# A nanobody against the DNA translocase FtsK

The surface of *Pseudomonas aeruginosa* FtsK covered by this nanobody combined a glycine-rich, acidic loop with neighbouring helices bearing leucines and charged side chains. Every structure and outcome described here was computed, not measured.

Target sequence: MHDGITATLHIPRANGPGDDPLLKEAIRFVRETRRASISAIQRKLKIGYNRAARLVEEMELLNIVGPMKGDGSREVLS

Starting nanobody: EVQLVESGGGLVQPGGSLRLSCAASDYTSSIYNMGWYRQAPGKGREFVAAIGRGGISTYADSVKGRFTISRDNSKNTVYLQMNSLRAEDTAVYYCAAARKGRSRRPYWGQGTQVTVSS

Here is the predicted structure of the unmutated complex.
Amino acid sequence: MHDGITATLHIPRANGPGDDPLLKEAIRFVRETRRASISAIQRKLKIGYNRAARLVEEMELLNIVGPMKGDGSREVLS
Amino acid sequence: EVQLVESGGGLVQPGGSLRLSCAASDYTSSIYNMGWYRQAPGKGREFVAAIGRGGISTYADSVKGRFTISRDNSKNTVYLQMNSLRAEDTAVYYCAAARKGRSRRPYWGQGTQVTVSS
């Protein structure tokens, strides 16, 4: 398995008419690990900051995570 | 500005079913997520279900297996199929929609009453 090579070369594009194709994986990760930070999602999905931030925002709108607190953290609302 | 119009509420016996609809005006390509919240008398507004543009959906634990959210993007409409209704589902149901972009404030409908009478 070549996670780094595969993830780098075959990461699906975020800009489509539907949901980000990584959204399901991001939700699964957040629910399983209870970690909702942008950096944790960046490392798991091997994506840039802006895309990870948008996934977190989508999860907030889907009620997977709560709003960002003053310290930058978010509750996982499973 | 998006306007949301809910319909389909009413009085139903326990164990019955209702289907709520919420039609959004204008800006179909800018509507990102849609969902349903409910508020019983004397209680805070509680999340029921939400759905993304591509159909990824989420549910409150209290309604999983009984309620199904769906959307028809060609009609700018979200539906909530409510089965196996119970007295505790009695509430005003509000449709919510979020626009794509930096605006984080959802648009809300005026609500539709669902009453489950035992």

Numbering runs sequentially along each chain, without an antibody scheme. At the start, the binder's CDR2 loop reached target Asp19, Leu23, Lys24, Leu62 and Ile64. Binder Asn33 in CDR1 and Ala98 in CDR3 met target Leu61, and framework Phe47 met target Asn63. Each variant was built on and compared with the current lead, initially the starting nanobody. All mutations were in the binder.

## p.Thr58Tyr

Thr58 in CDR2 hydrogen-bonded to the backbone of target Leu62 and rested against Ile64. The prediction was that p.Thr58Tyr weakened binding. No reliable pose emerged, perhaps because tyrosine holds its hydroxyl too far out to make the same bond.

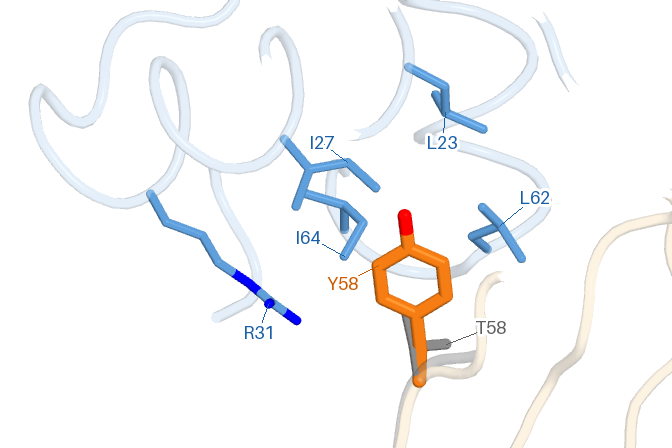
Binder p.Thr58Tyr near target Leu62 and Ile64, with the old side chain gray, the new one orange and target residues blue. The close-ups each come from a single predicted structure, whose polar contacts are dashed; the text counts only contacts that most of the models share.

## p.Ile51Pro + p.Gly55Val + p.Ala98Arg

In CDR2, Ile51 grazed target Leu62 and Gly55 grazed Asp19, while CDR3's Ala98 lay against Leu61. According to the model, the trio likely diminished binding. The complex could not be placed with confidence. Backbone strain or crowding by arginine were both plausible causes.

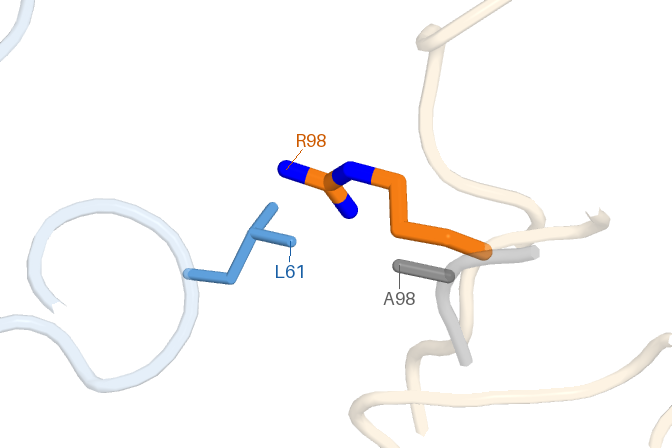
Binder p.Ala98Arg beside target Leu61.

## p.Thr58Ala

Here the threonine bonded to target Leu62's backbone was shortened to alanine. In the calculation, this seemed to hurt binding, and no dependable pose remained. Since a smaller residue also fared poorly, excess bulk could not be the whole story: threonine's well-placed hydroxyl probably mattered.

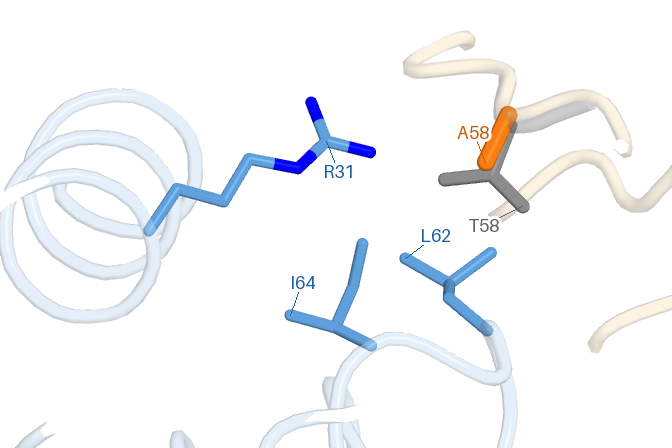
Binder p.Thr58Ala near target Leu62 and Ile64.

## p.Arg53Gly + p.Gly54Val

Both original CDR2 residues made backbone hydrogen bonds to target Asp19. With this pair applied, predicted binding went down and the docking was uncertain. Backbone bonds depend on loop shape, which moving a flexible glycine could have altered.

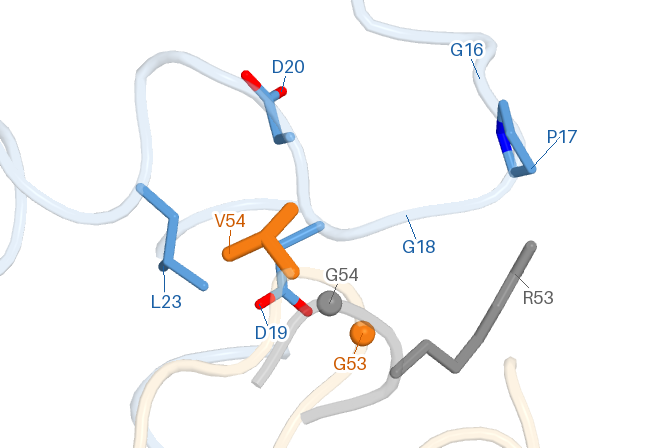
Binder p.Arg53Gly + p.Gly54Val beside the target loop from Gly16 to Asp20.

## p.Arg53Met + p.Thr58Leu

Arg53 held target Asp19 through its backbone, and Thr58 bonded to target Leu62. The computed verdict was that the pair seemed to hurt binding. No trustworthy pose was found. Leucine lacks threonine's hydroxyl, although the methionine could also have contributed.

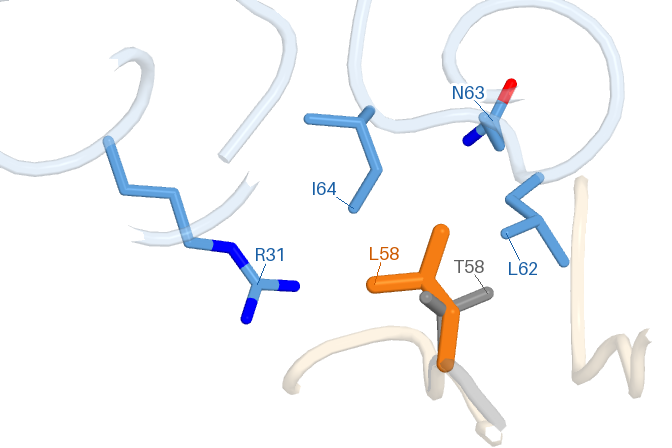
Binder p.Thr58Leu near target Leu62, Asn63 and Ile64.

## p.Ile51Leu

Ile51 in CDR2 only brushed target Leu62. The expectation from modelling was that its isomer, leucine, weakened binding. The pose was unreliable, and so marginal a contact did not explain the result.

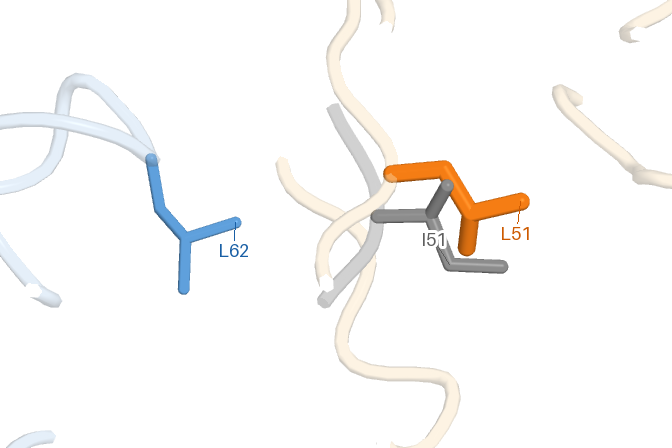
Binder p.Ile51Leu near target Leu62.

## p.Ile51Val + p.Arg53Asp + p.Ile56His

Ile51 skimmed target Leu62, and Arg53 and Ile56 made backbone bonds to Asp19. Ile56 also leaned on target Asp19, Leu23 and Lys24. The model indicated that the combination likely diminished binding, and gave no convincing pose. An aspartate near the acidic loop may have been repelled, but no mutation was isolated.

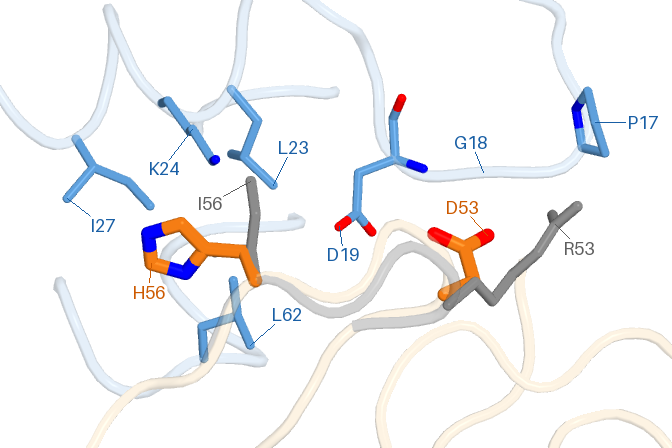
Binder p.Arg53Asp + p.Ile56His near target Asp19, Leu23 and Lys24.

## p.Arg53Tyr + p.Gly54Tyr

The neighbouring residues whose backbones bonded to target Asp19 both became aromatic. This appeared to hurt predicted binding, leaving the binder's position unresolved. Two large rings may have been hard to fit where the backbones approached closely.

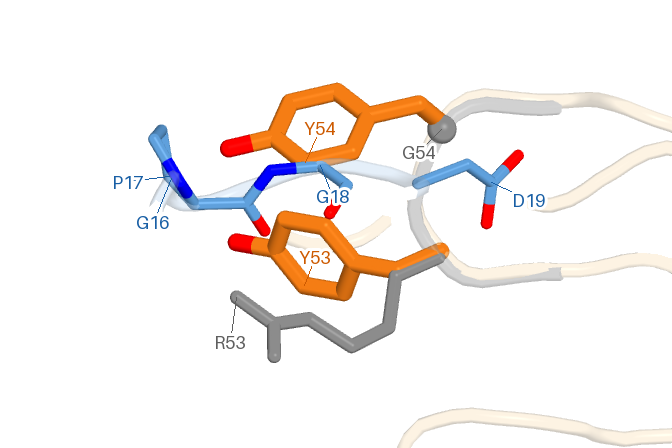
Binder p.Arg53Tyr + p.Gly54Tyr beside target Gly16 to Asp19.

## p.Arg53His + p.Thr58Val + p.Arg104Asp

Arg53 and Thr58 bonded to target Asp19 and Leu62 respectively, whereas Arg104 in CDR3 had no stable partner. With all three replaced, predicted binding fell and no credible pose formed. Valine has threonine's shape without its hydroxyl, which fitted the earlier pattern, though the other mutations clouded the comparison.

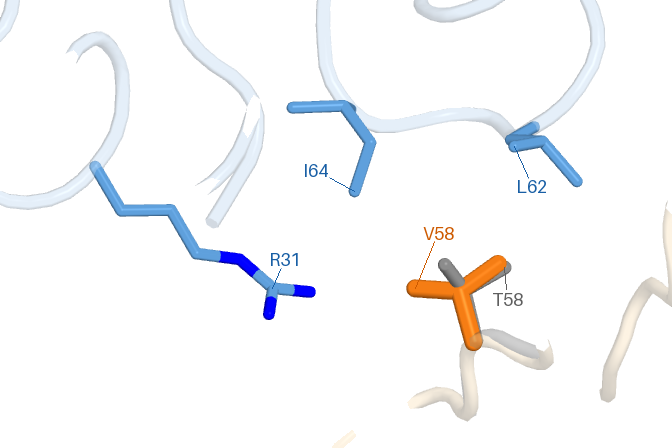
Binder p.Thr58Val near target Leu62 and Ile64.

## p.Asn33Val + p.Lys100Arg + p.Pro106Ile

Asn33 in CDR1 rested on target Leu61, while CDR3's Lys100 and Pro106 made no lasting contact. The model's assessment was that the set seemed to help binding, and it became the current lead.

Val33 lay against target Glu58, Leu61 and Leu62, and Ile106 against Leu61. Arg100 formed a salt bridge with target Glu58, despite sitting near the like charge of Arg54. Binder Tyr32 also gained a hydrogen bond to target Glu57. Covering the leucines and pairing charges probably both helped, but the credit could not be divided.

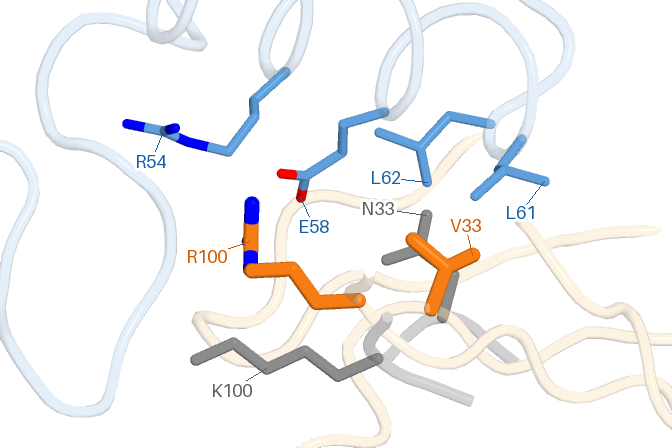
Binder p.Asn33Val + p.Lys100Arg with target Arg54, Glu58, Leu61 and Leu62.

## p.Gly54Asp + p.Gly55Ala + p.Thr58Tyr

Gly54 bonded to target Asp19 through its backbone, and Gly55 scarcely reached that residue. Thr58 bonded to target Leu62 and nestled against Leu62 and Ile64. The prediction was that these mutations greatly weakened binding. No reliable pose survived. Tyr58 had already fared poorly alone, and an acid beside target Asp19 may have compounded the problem.

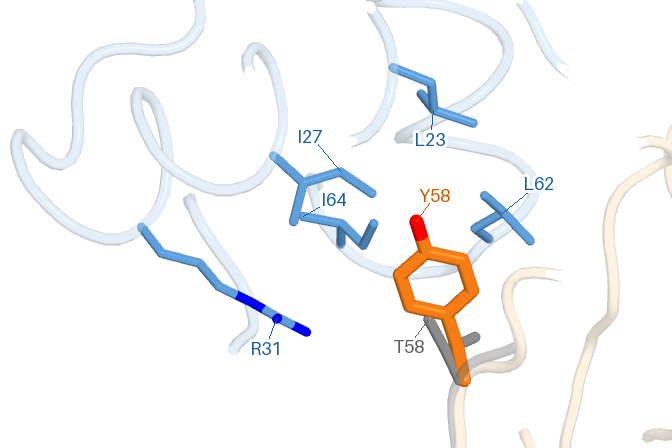
Binder p.Thr58Tyr near target Leu23, Ile27, Leu62 and Ile64.

## p.Gly52Ser

Gly52 in CDR2 lay just within reach of target Asp19, Glu58 and Leu62. By the model's account, serine likely enhanced binding by a large margin, and this variant became the current lead.

Ser52 hydrogen-bonded to target Asp19 and packed against Leu62. Binder Ile56 gave up its contacts with Asp19 and reached target Ile27. A small hydroxyl-bearing side chain apparently filled spare room while giving the aspartate a partner.

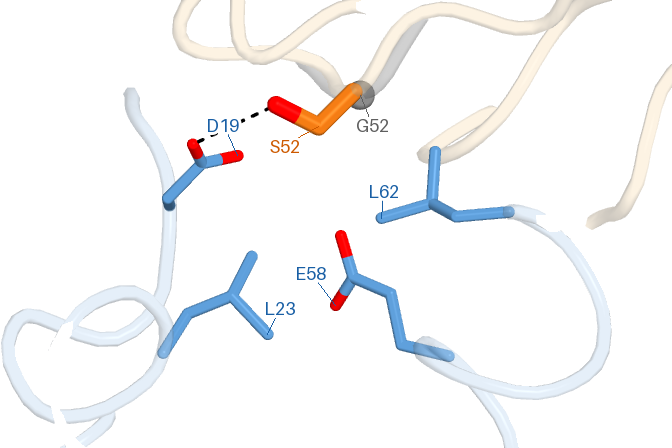
Binder p.Gly52Ser among target Asp19, Leu23, Glu58 and Leu62.

## p.Tyr32Gly + p.Arg105Gly

Tyr32 in CDR1 lay against target Glu58 and Leu61, while Arg105 in CDR3 had no steady partner. The two glycines seemed to help predicted binding and were carried into the current lead.

Gly32 only grazed target Glu58, and Gly105 only grazed Glu57. Elsewhere, binder Val33 gained a backbone bond to Glu58, framework Tyr37 bonded to the backbone of Glu60, and Phe47 reached Leu62. Ser52 lost its packing on target Leu62, as did Ile56 on Leu23 and Ile27. Removing bulk may have let the binder settle differently against the helix.

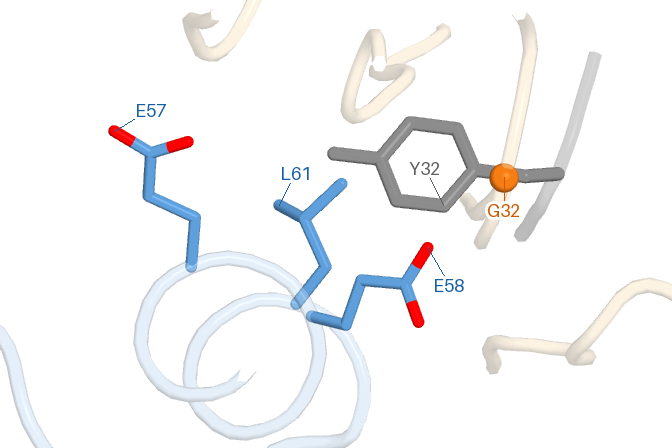
Binder p.Tyr32Gly near target Glu57, Glu58 and Leu61.

## p.Arg53Met + p.Ala97Thr + p.Arg104Asn

Arg53 now bonded to target Pro17's backbone, rested on Gly18 and retained its backbone bond to Asp19. In CDR3, Ala97 brushed target Leu61, while Arg104 lay across Ala53, Arg54 and Glu57, forming a salt bridge with the last. With these substitutions, predicted binding went down.

Met53 lost the Pro17 bond, Thr97 remained peripheral, and Asn104 hardly reached Glu57. Losing the long, charged side chain at 104 was the likeliest cause, and a new backbone bond from binder Gly105 to Glu57 apparently did not compensate.

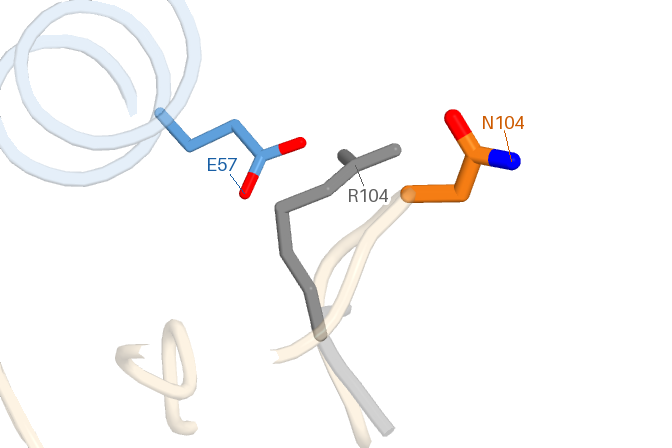
Binder p.Arg104Asn near target Glu57.

## p.Ser52Thr + p.Arg53Leu

Ser52 bonded to target Asp19, and Arg53 contacted Pro17, Gly18 and Asp19. In the modelling, the pair seemed not to matter for binding, so the current lead stayed.

Thr52 kept the Asp19 bond and added packing on target Leu62. Leu53 lost the Pro17 bond but preserved the other contacts. This suggested that position 53 worked largely through its backbone, unless threonine offset a loss.

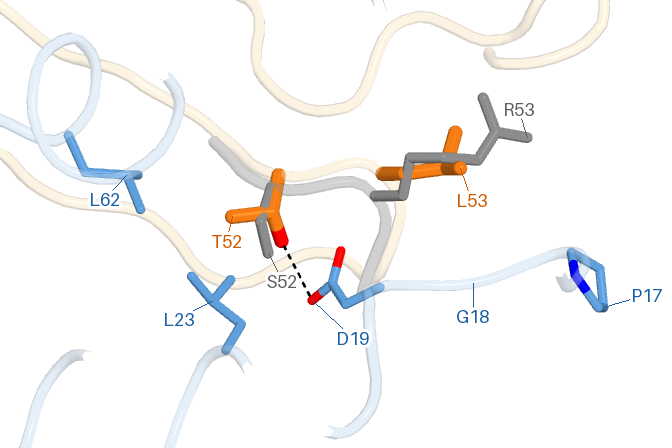
Binder p.Ser52Thr + p.Arg53Leu with target Pro17, Gly18, Asp19 and Leu62.

## p.Gly54Pro + p.Arg100Thr

Gly54 made a backbone bond to target Asp19. Arg100 bonded to target Gly18's backbone, lay against Arg54 and formed a salt bridge with Glu58. The forecast was that this pair weakened binding.

Pro54, lacking an amide hydrogen, merely pressed against Asp19, and binder Ser52 and Arg53 lost their bonds to that residue too. Thr100 retained the Gly18 bond but not the salt bridge. Either loss could have explained the decline.

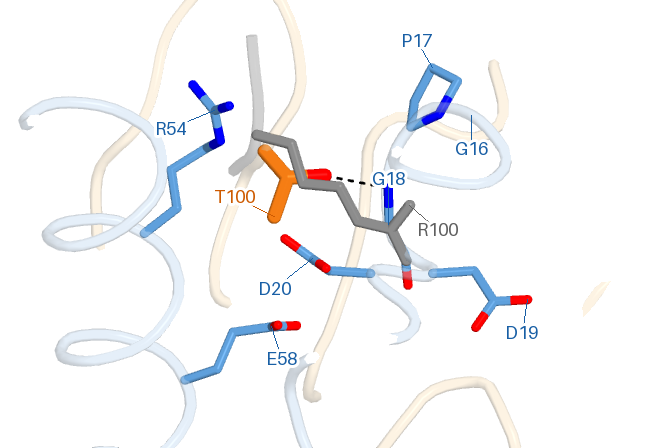
Binder p.Arg100Thr near target Gly18, Arg54 and Glu58.

## p.Val33Pro

Val33 packed against target Glu58, Leu61 and Leu62, with a backbone bond to Glu58. The model suggested that proline likely had little effect on binding, and it was not kept. Pro33 preserved the packing without the bond, implying that compact nonpolar contact mattered more here.

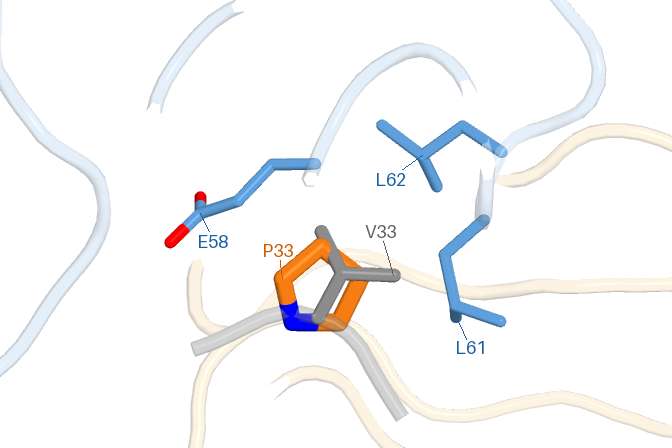
Binder p.Val33Pro against target Glu58, Leu61 and Leu62.

## p.Gly32Glu + p.Arg104His

Gly32 skimmed target Glu58, while Arg104 covered Ala53 and Arg54 and paired with Glu57. Together the mutations seemed to hurt predicted binding. Glu32 pressed its negative charge close to target Glu58, and His104 lost the salt bridge, scarcely reaching Glu57. Both plausibly made a poorer match to this acidic face.

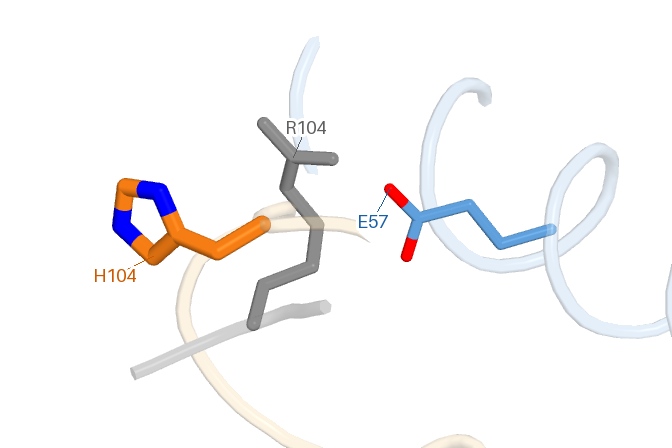
Binder p.Arg104His near target Glu57.

## The resulting nanobody

The best design carried p.Tyr32Gly + p.Asn33Val + p.Gly52Ser + p.Lys100Arg + p.Arg105Gly + p.Pro106Ile. It was predicted to bind far better than the starting nanobody, with a confidently modelled interface.

Final sequence: EVQLVESGGGLVQPGGSLRLSCAASDYTSSIGVMGWYRQAPGKGREFVAAISRGGISTYADSVKGRFTISRDNSKNTVYLQMNSLRAEDTAVYYCAAARRGRSRGIYWGQGTQVTVSS

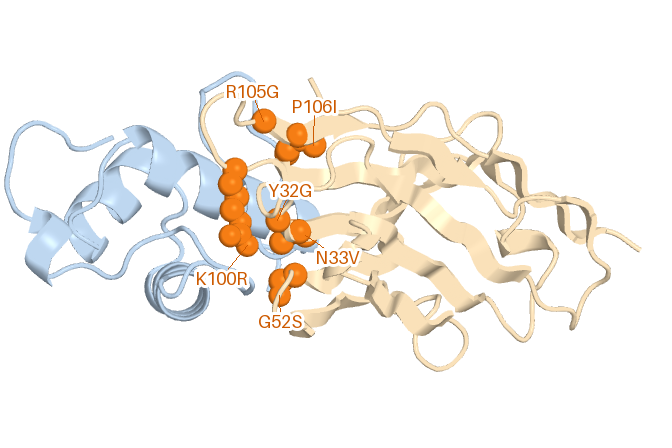
The final complex, with the target pale blue, the binder pale orange and side chains that differ from the start shown as orange spheres.

## What this surface wanted from a binder

At target Asp19, the predictions favored a small hydroxyl side chain at binder position 52, the only mutation to give a large gain alone. Backbone bonds from positions 53 and 54 supported it, with glycine retained at 54.

Around target Leu61 and Leu62, they favored nonpolar cover from valine or proline at binder position 33 and isoleucine at 106, alongside Tyr37, Phe47 and Ala50. Thr58 supplied a hydrogen bond to the target backbone. Opposite target Glu58 and Glu57, they favored arginines at binder positions 100 and 104, with glycines at 32 and 105, although that evidence came from combined mutations.

The predictions argued against replacing binder Thr58 or Ile51. More tentatively, they disfavored bulk or proline at 54, shorter side chains at 100 and 104, and acidic residues facing target Asp19 or Glu58.